Recognition of CheW by an antibody Fv

The site on CheW from Natrialbaceae posed a problem of mixed chemistry. Acidic loops carrying E73, D75, E119 and D130 to D132 lay beside nonpolar residues such as F71, V126, F133 and L135, with the basic R128 among them. A binder had to cover the nonpolar surface while accommodating charges of both signs.

Target sequence: MSTTKQTTDDLRTNVLEFALGENRYCVDIGYIAEIVDTADLTAVPNTADHVEGVMDLRGETTKIVNLRKIFGEDDGETLGSRIIVFKRKQDSKERIGWLADEVNQVREIQLQEVDTSVEGDGIAGVIRRDDDFVLWINPTDVRV

Starting design: VH: DVQLQESGPSLVKPSQTLSLTCSVTGDSITRRSWSWIRKFPGNRLEYMGYVRIPRIKAYNPSLKSRISITRDTSKNQYYLDLNSVTTEDTATYYCANRKLDYWGQGTLVTVSA VL: DIVLTQSPATLSVTPGNSVSLSCRASQSVEKFLHWYQQKSHESPRLLIKFASELESGIPSRFSGSGSGTDFTLSINSVETEDFGMYFCQQSLRVLLTFGGGTKLEIK

Here is the predicted structure of the unmutated complex.
Amino acid sequence: MSTTKQTTDDLRTNVLEFALGENRYCVDIGYIAEIVDTADLTAVPNTADHVEGVMDLRGETTKIVNLRKIFGEDDGETLGSRIIVFKRKQDSKERIGWLADEVNQVREIQLQEVDTSVEGDGIAGVIRRDDDFVLWINPTDVRV
Amino acid sequence: DVQLQESGPSLVKPSQTLSLTCSVTGDSITRRSWSWIRKFPGNRLEYMGYVRIPRIKAYNPSLKSRISITRDTSKNQYYLDLNSVTTEDTATYYCANRKLDYWGQGTLVTVSA
Amino acid sequence: DIVLTQSPATLSVTPGNSVSLSCRASQSVEKFLHWYQQKSHESPRLLIKFASELESGIPSRFSGSGSGTDFTLSINSVETEDFGMYFCQQSLRVLLTFGGGTKLEIK
Repeated sequence: MSTTKQTTDDLRTNVLEFALGENRYCVDIGYIAEIVDTADLTAVPNTADHVEGVMDLRGETTKIVNLRKIFGEDDGETLGSRIIVFKRKQDSKERIGWLADEVNQVREIQLQEVDTSVEGDGIAGVIRRDDDFVLWINPTDVRV
Repeated sequence: DVQLQESGPSLVKPSQTLSLTCSVTGDSITRRSWSWIRKFPGNRLEYMGYVRIPRIKAYNPSLKSRISITRDTSKNQYYLDLNSVTTEDTATYYCANRKLDYWGQGTLVTVSA
Repeated sequence: DIVLTQSPATLSVTPGNSVSLSCRASQSVEKFLHWYQQKSHESPRLLIKFASELESGIPSRFSGSGSGTDFTLSINSVETEDFGMYFCQQSLRVLLTFGGGTKLEIK
């Protein structure tokens, strides 16, 4: 009988914080397969501008996406030093990785501290951190 | 040093759209989040909303059906559009960064027939 | 919305005297409460951030205190340049709100 569906009792989750320039972001660690250093990418012709190339990781082709270009924040020519590699979705043939300038720490957040008044595709909400906000992104909703 | 300057009409007729521009110098608008605030006669301040880079926007619920805040990174500008104005929208309009430590000088907009 | 209620609405003071301005929040804003001054024909100027941190360049006669729901801005020995409007503002949530303001005027 008693299902495990909770509306108020399961109020915490763990997120990985990362940075693009001075902007701070986070994503639920449950989506993350691994974090690697940026290496030589194989350019792929006829792909969207935000696709910087592909990388082979343990026999799987991983498409490397530049979030700065997706967010309209691209201000330079230097690629980020790290790649956040996501778990492959059940119905997808390829894995996705995001370039990041810094990968910071895993943090536990309480869902009640999330400000959901913010709108945007891929936005789960924002979290108050000291004198700034961290943008919580749902990677399954970011178009690649 | 970051500086902000509002521009746009000083008089708008009821039912029209109020459109204002904020020009930013001394920094790229891609590095910060940007807000619009207004001060009514009688000195009440109202936070209207902001646009964040990336693609994040938040609007005051009282304005949500009428307001749009957008930006143009090539011009280093961001914009306020407020539709269907009434005389109750007469106010001094300020652009500012999200933390509200940089403000424009303000521009008075009167809504009058 | 988090409502901020400022009191008094108007405060008349002789220069040299000290005053305190009140801001009460409808729910806890922790320490995410800031104070602004706005003189006639000027833009608002940040005075105090995070309830009690004096902004760089602001005279030390200004101070702030409080946390949660009750906050105070204090001005020791008011100077003639201090007359104008004072607003509190919360930043706990992305959608910022302001108090109704306190007008500080010469007695």

Binder residues are marked VH or VL, unmarked residues belong to the target, and numbering is sequential along each chain. All structures and effects described here were predicted by a model and have not been verified by experiment. Each design was made from, and compared with, the best so far, called the working design.

Design 1. VH R31K left predicted affinity essentially unchanged. The arginine in CDR-H1 had formed a salt bridge with E22, whereas the lysine only grazed that residue. The bridge apparently contributed little, and the starting sequence remained the working design.

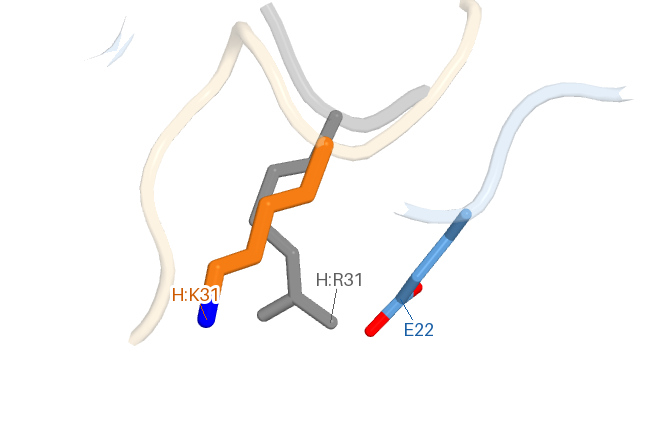
VH R31K near target E22, with the old side chain in gray, the new one in orange and target residues in blue. Here and below, any dashes link polar atoms that lie close in one sampled model; only those that persist from model to model count as bonds in the text.

Design 2. With VH K99H and VL L92E, predicted binding was weaker, and the pair was dropped. VH K99 had formed a salt bridge with D131, which a mostly neutral histidine would poorly replace, and VL L92 had lightly touched R128 and F133. The model could not place the variant reliably, so neither explanation nor blame could be settled.

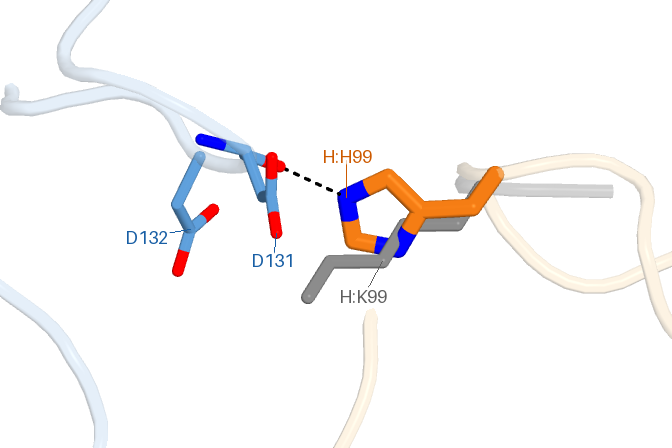
VH K99H with target D131 and D132.

Design 3. VH P54A made no appreciable difference to predicted binding. Proline and alanine both merely brushed F71, the alanine also reaching G72. VH I56 gained contact with F71, while VH R31 lost its bridge to E22. The working design stayed as it was.

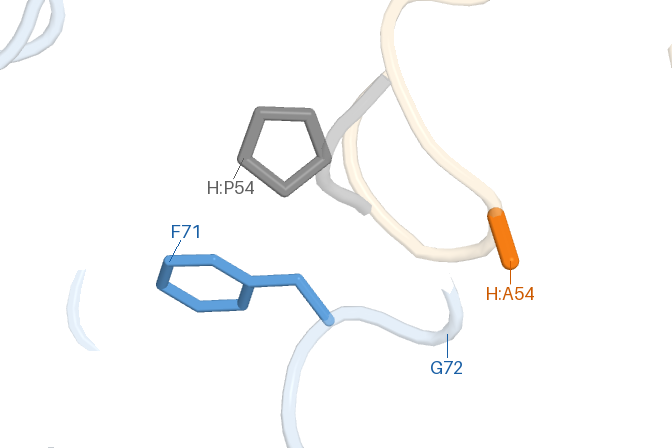
VH P54A near target F71 and G72, with the old binder laid onto the new pose.

Design 4. VH K57N with VL V94K was far less likely to bind, by the model, and was set aside. VH K57 had bonded to E119 backbone to backbone, as asparagine could in principle also do. VL V94 had nestled against D115, V118, V126 and F133. Placing a charge in that largely nonpolar patch was the more plausible cause, though no dependable pose emerged to confirm it.

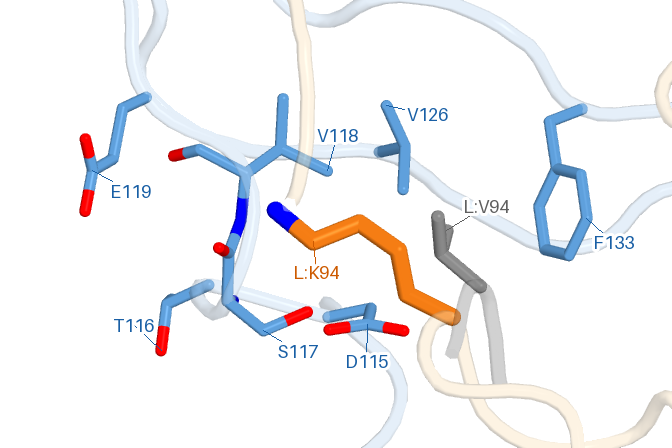
VL V94K among target D115, V118, V126 and F133, with the variant laid onto the earlier design's pose.

Design 5. VH I56G and VL V94R were predicted to destabilize the complex severely, and neither was kept. Glycine removed the side chain that had covered I123 and L135, while arginine put a long, charged group in the valine's place. Either could have spoiled nonpolar packing, but the variant's position was too uncertain to tell.

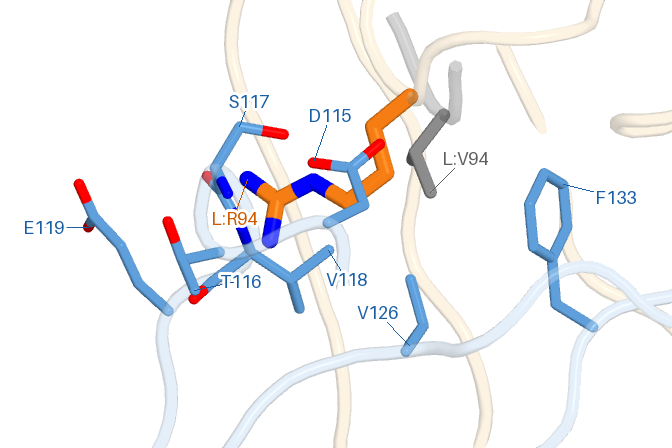
VL V94R among target D115, V118, V126 and F133, with the variant laid onto the earlier design's pose.

Design 6. Predicted affinity increased with VH R98T. The CDR-H3 arginine had bridged to D132 and rested against F133, but it also lay close to the like charge of R128. Threonine made no lasting contact, which suggested that relief from repulsion outweighed the lost interactions. This became the working design.

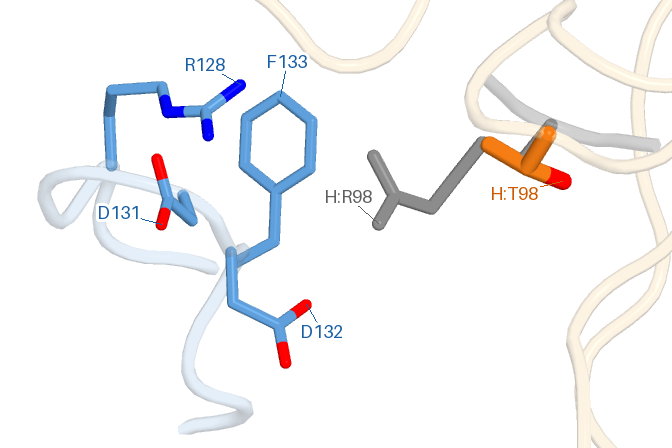
VH R98T with target R128, D131, D132 and F133.

Design 7. VL F32S sharply decreased predicted affinity and was discarded. The CDR-L1 phenylalanine had lain against R128 and D130. Serine formed a hydrogen bond to R128, but the ring's packing was gone, as were the hydrogen bonds from VL S91 to that arginine. The broad aromatic face probably held R128 in place as a small hydroxyl could not.

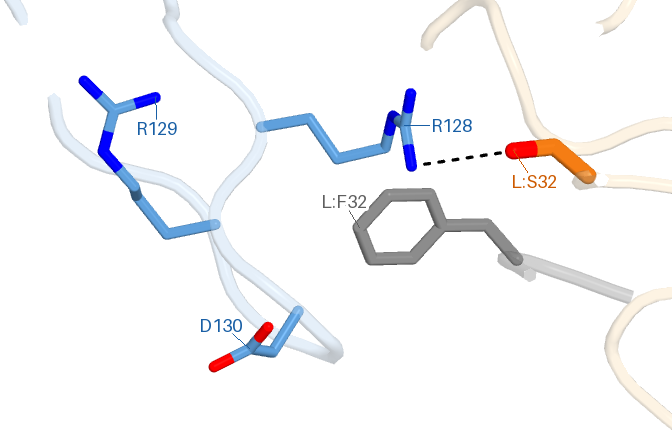
VL F32S with target R128, R129 and D130.

Design 8. Combining VH I56M with VL F32L made predicted binding much weaker, so the working design stood. Both residues stayed hydrophobic, but a flexible chain replaced the branched one at I123 and L135, and an aliphatic group replaced the ring at R128 and D130. Shape may therefore have mattered, although no reliable pose was found and the mutations were not separated.

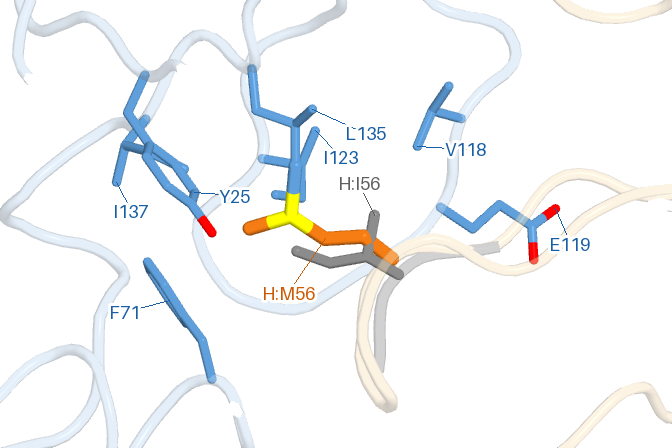
VH I56M near target F71, I123 and L135.

Design 9. VH I53G was predicted to stabilize the complex and was carried forward. Isoleucine had pressed against F71 and E73, whereas glycine scarcely met F71. The neighboring VH R52 gave up its bond to the R24 backbone and formed a salt bridge with E73, and VL K31 paired with D130. Removing bulk may have let CDR-H2 settle differently and opened E73 to a polar partner.

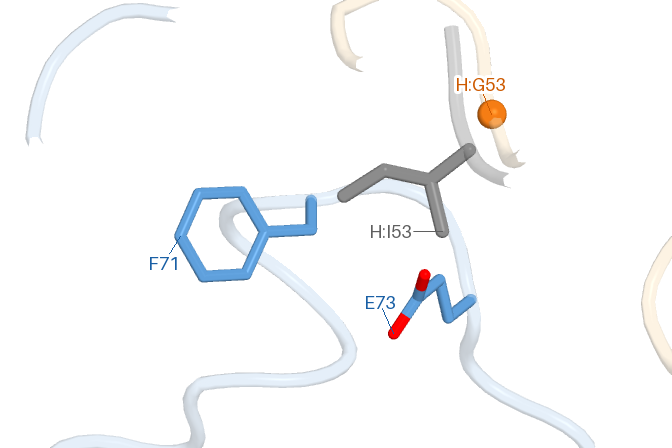
VH I53G with target F71 and E73.

Design 10. With VH R55S and VL F32Y, the design was about as likely to bind as before, by the model, and was not adopted. Serine removed a positive charge from near R143. Tyrosine preserved the ring's packing on R128 and D130 and added a hydrogen bond to the D130 backbone. VH I56, however, lost contact with I123, so gains and losses may have canceled.

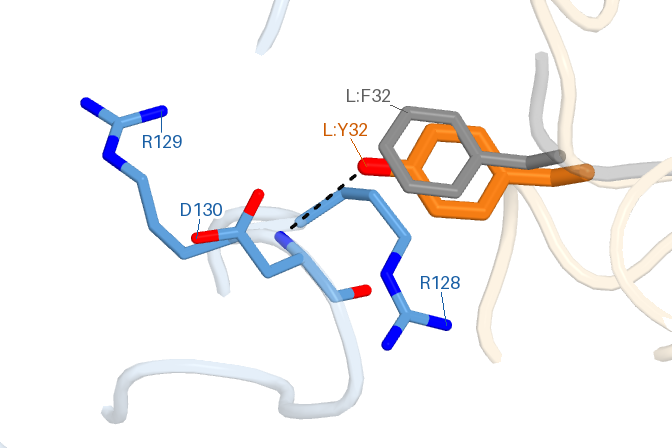
VL F32Y with target R128, R129 and D130.

Design 11. VH R52Q, VH P54A and VL L96Y together strengthened predicted binding, and all were retained. Glutamine hydrogen-bonded to E73 in place of the arginine's salt bridge. Alanine, which has the amide hydrogen that proline lacks, made a backbone hydrogen bond with F71. Tyrosine reached F133, where leucine had made no steady contact. Credit could not be divided, although VH P54A alone had been neutral in an earlier background.

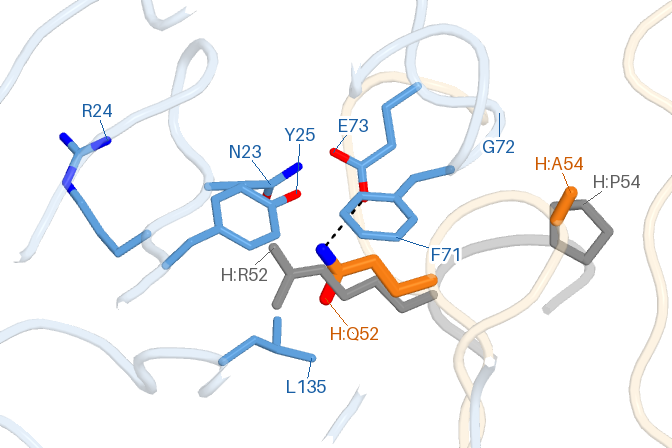
VH R52Q and VH P54A near target N23, F71, G72 and E73.

Design 12. Predicted affinity decreased with VH G53F and VL F32Y, and both were left behind. The tyrosine again bonded to the D130 backbone. The new phenylalanine leaned on Y25, F71 and E73, but hydrogen bonds from VH Q52 to E73 and from VH R71 to the G72 backbone disappeared. Crowding at VH 53 was the likelier cause, given the earlier benefit of glycine there.

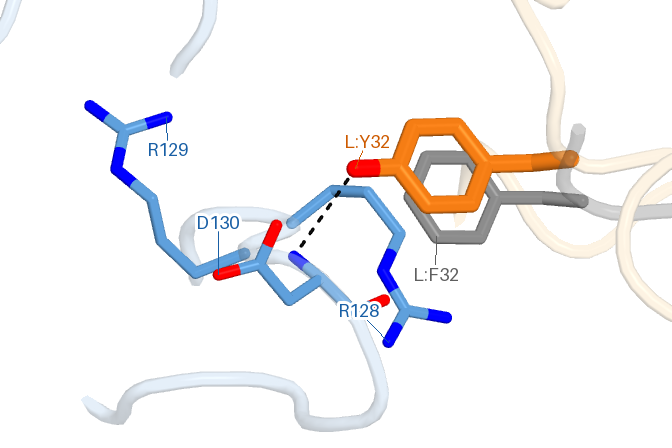
VL F32Y beside target R128, R129 and D130.

Design 13. VH R32P with VH R55S was more likely to bind, by the model, and became the working design. Neither residue at VH 32 held a steady contact, and serine surrendered the arginine's interactions with D121 and the I70 backbone. Yet CDR-H1 engaged further: VH S28 hydrogen-bonded to D75, VH T30 rested against it, and the VH R31 backbone bonded to N23. Proline may have organized this loop, but its effect was not isolated.

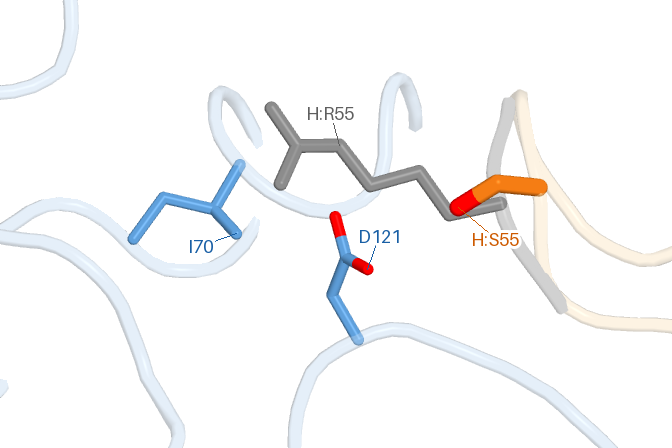
VH R55S with target I70 and D121.

Design 14. VH I56L was predicted to destabilize the complex and was not kept. Leucine still covered I123 and L135 but lost the isoleucine's contact with F71, and VH S28 and VH T30 let go of D75. Since the two side chains are isomers, the position of the branch appeared to matter.

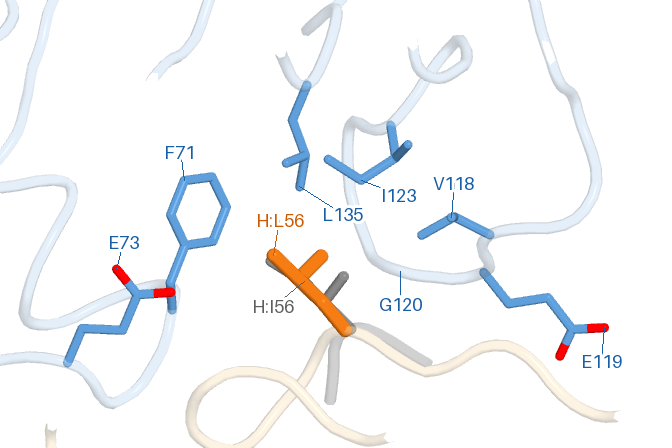
VH I56L near target F71, I123 and L135.

Design 15. Predicted binding was far weaker with VH S55F, VH A58V and VL V94E, which were all discarded. The first two enlarged residues that had only skirted the S117 to D121 loop. The third put a carboxylate where valine had met V126 and F133, close to the acidic D115. Crowding and an ill-placed charge were both plausible, but the model gave no trustworthy arrangement.

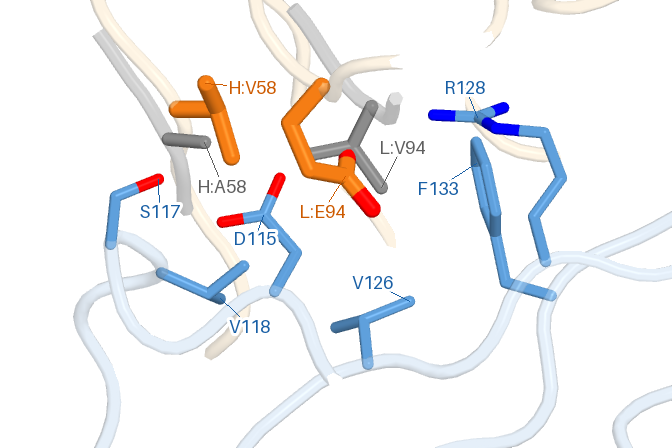
VL V94E and VH A58V near target D115, S117, V118, V126 and F133.

Design 16. VL L92I neither increased nor decreased predicted affinity appreciably. Leucine had packed against R128, while isoleucine only brushed R128 and F133, and VH K64 gained a salt bridge with E119. This position seemed to tolerate either shape, and the working design was unchanged.

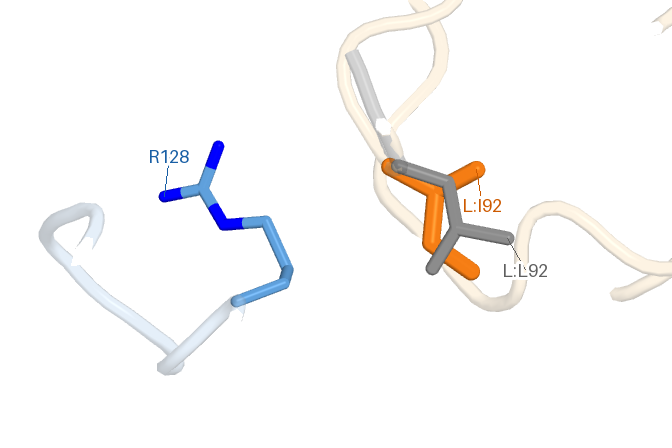
VL L92I with target R128.

Design 17. VH G53Y with VH A58Y greatly decreased predicted affinity and was not carried forward. The tyrosine at VH 53 lay against N23, F71 and E73, and that at VH 58 against S117 and V118. Despite this added packing, VH S28 and VH T30 lost their hold on the loop bearing E73 and D75. The rings may have displaced CDR-H1, though their separate effects were unknown.

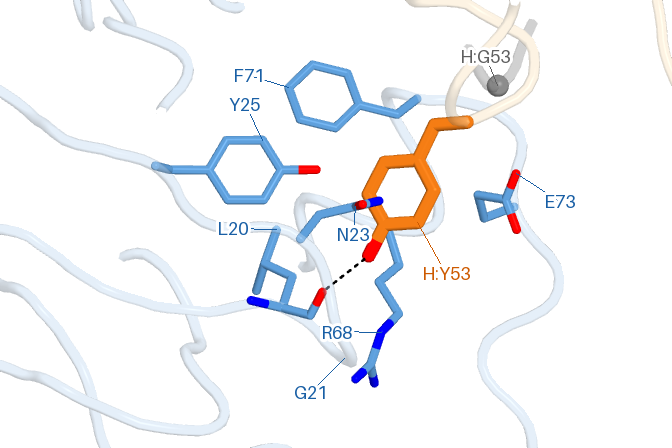
VH G53Y near target N23, F71 and E73.

Design 13 was the best overall, with a confidently modelled interface and far stronger predicted binding than the starting design. It carried VH R32P, R52Q, I53G, P54A, R55S and R98T, together with VL L96Y.

Final design: VH: DVQLQESGPSLVKPSQTLSLTCSVTGDSITRPSWSWIRKFPGNRLEYMGYVQGASIKAYNPSLKSRISITRDTSKNQYYLDLNSVTTEDTATYYCANTKLDYWGQGTLVTVSA VL: DIVLTQSPATLSVTPGNSVSLSCRASQSVEKFLHWYQQKSHESPRLLIKFASELESGIPSRFSGSGSGTDFTLSINSVETEDFGMYFCQQSLRVLYTFGGGTKLEIK

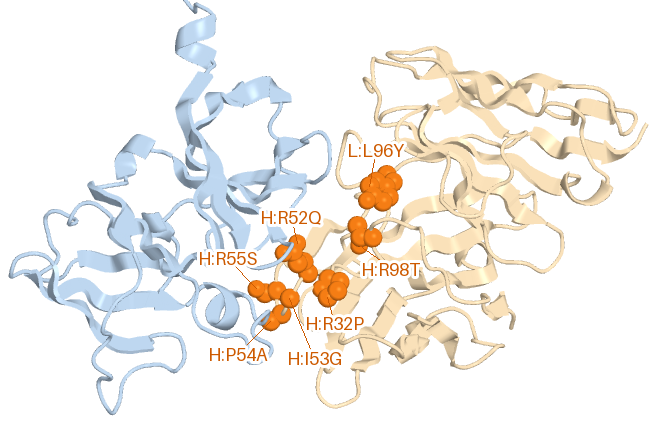
The final complex, with the target in pale blue, the binder in pale orange and side chains that differ from the start as orange spheres.

The predictions favored a binder with closely fitted nonpolar anchors: isoleucine at VH 56 for F71, I123 and L135, valine at VL 94 for V126 and F133, and an aromatic ring at VL 32 for R128 and D130, supported by hydrogen bonds from VL S91. Tyrosine at VL 96 added cover for F133 as part of a favorable combination. Around F71 to D75, the preferred design used glycine at VH 53, alanine at VH 54, and neutral polar side chains at VH 28, 30 and 52. At VH 98, the model preferred a small neutral residue to an arginine near R128.

The predictions argued against shrinking VL 32 to serine or reshaping VH 56. They also disfavored charge at VL 94 and bulk at VH 53, although these charges and the aromatic rings at VH 53 were tested only alongside other mutations. Acidic as the site was, complementary shape and well-placed hydrogen bonds appeared to serve it better than an abundance of arginines.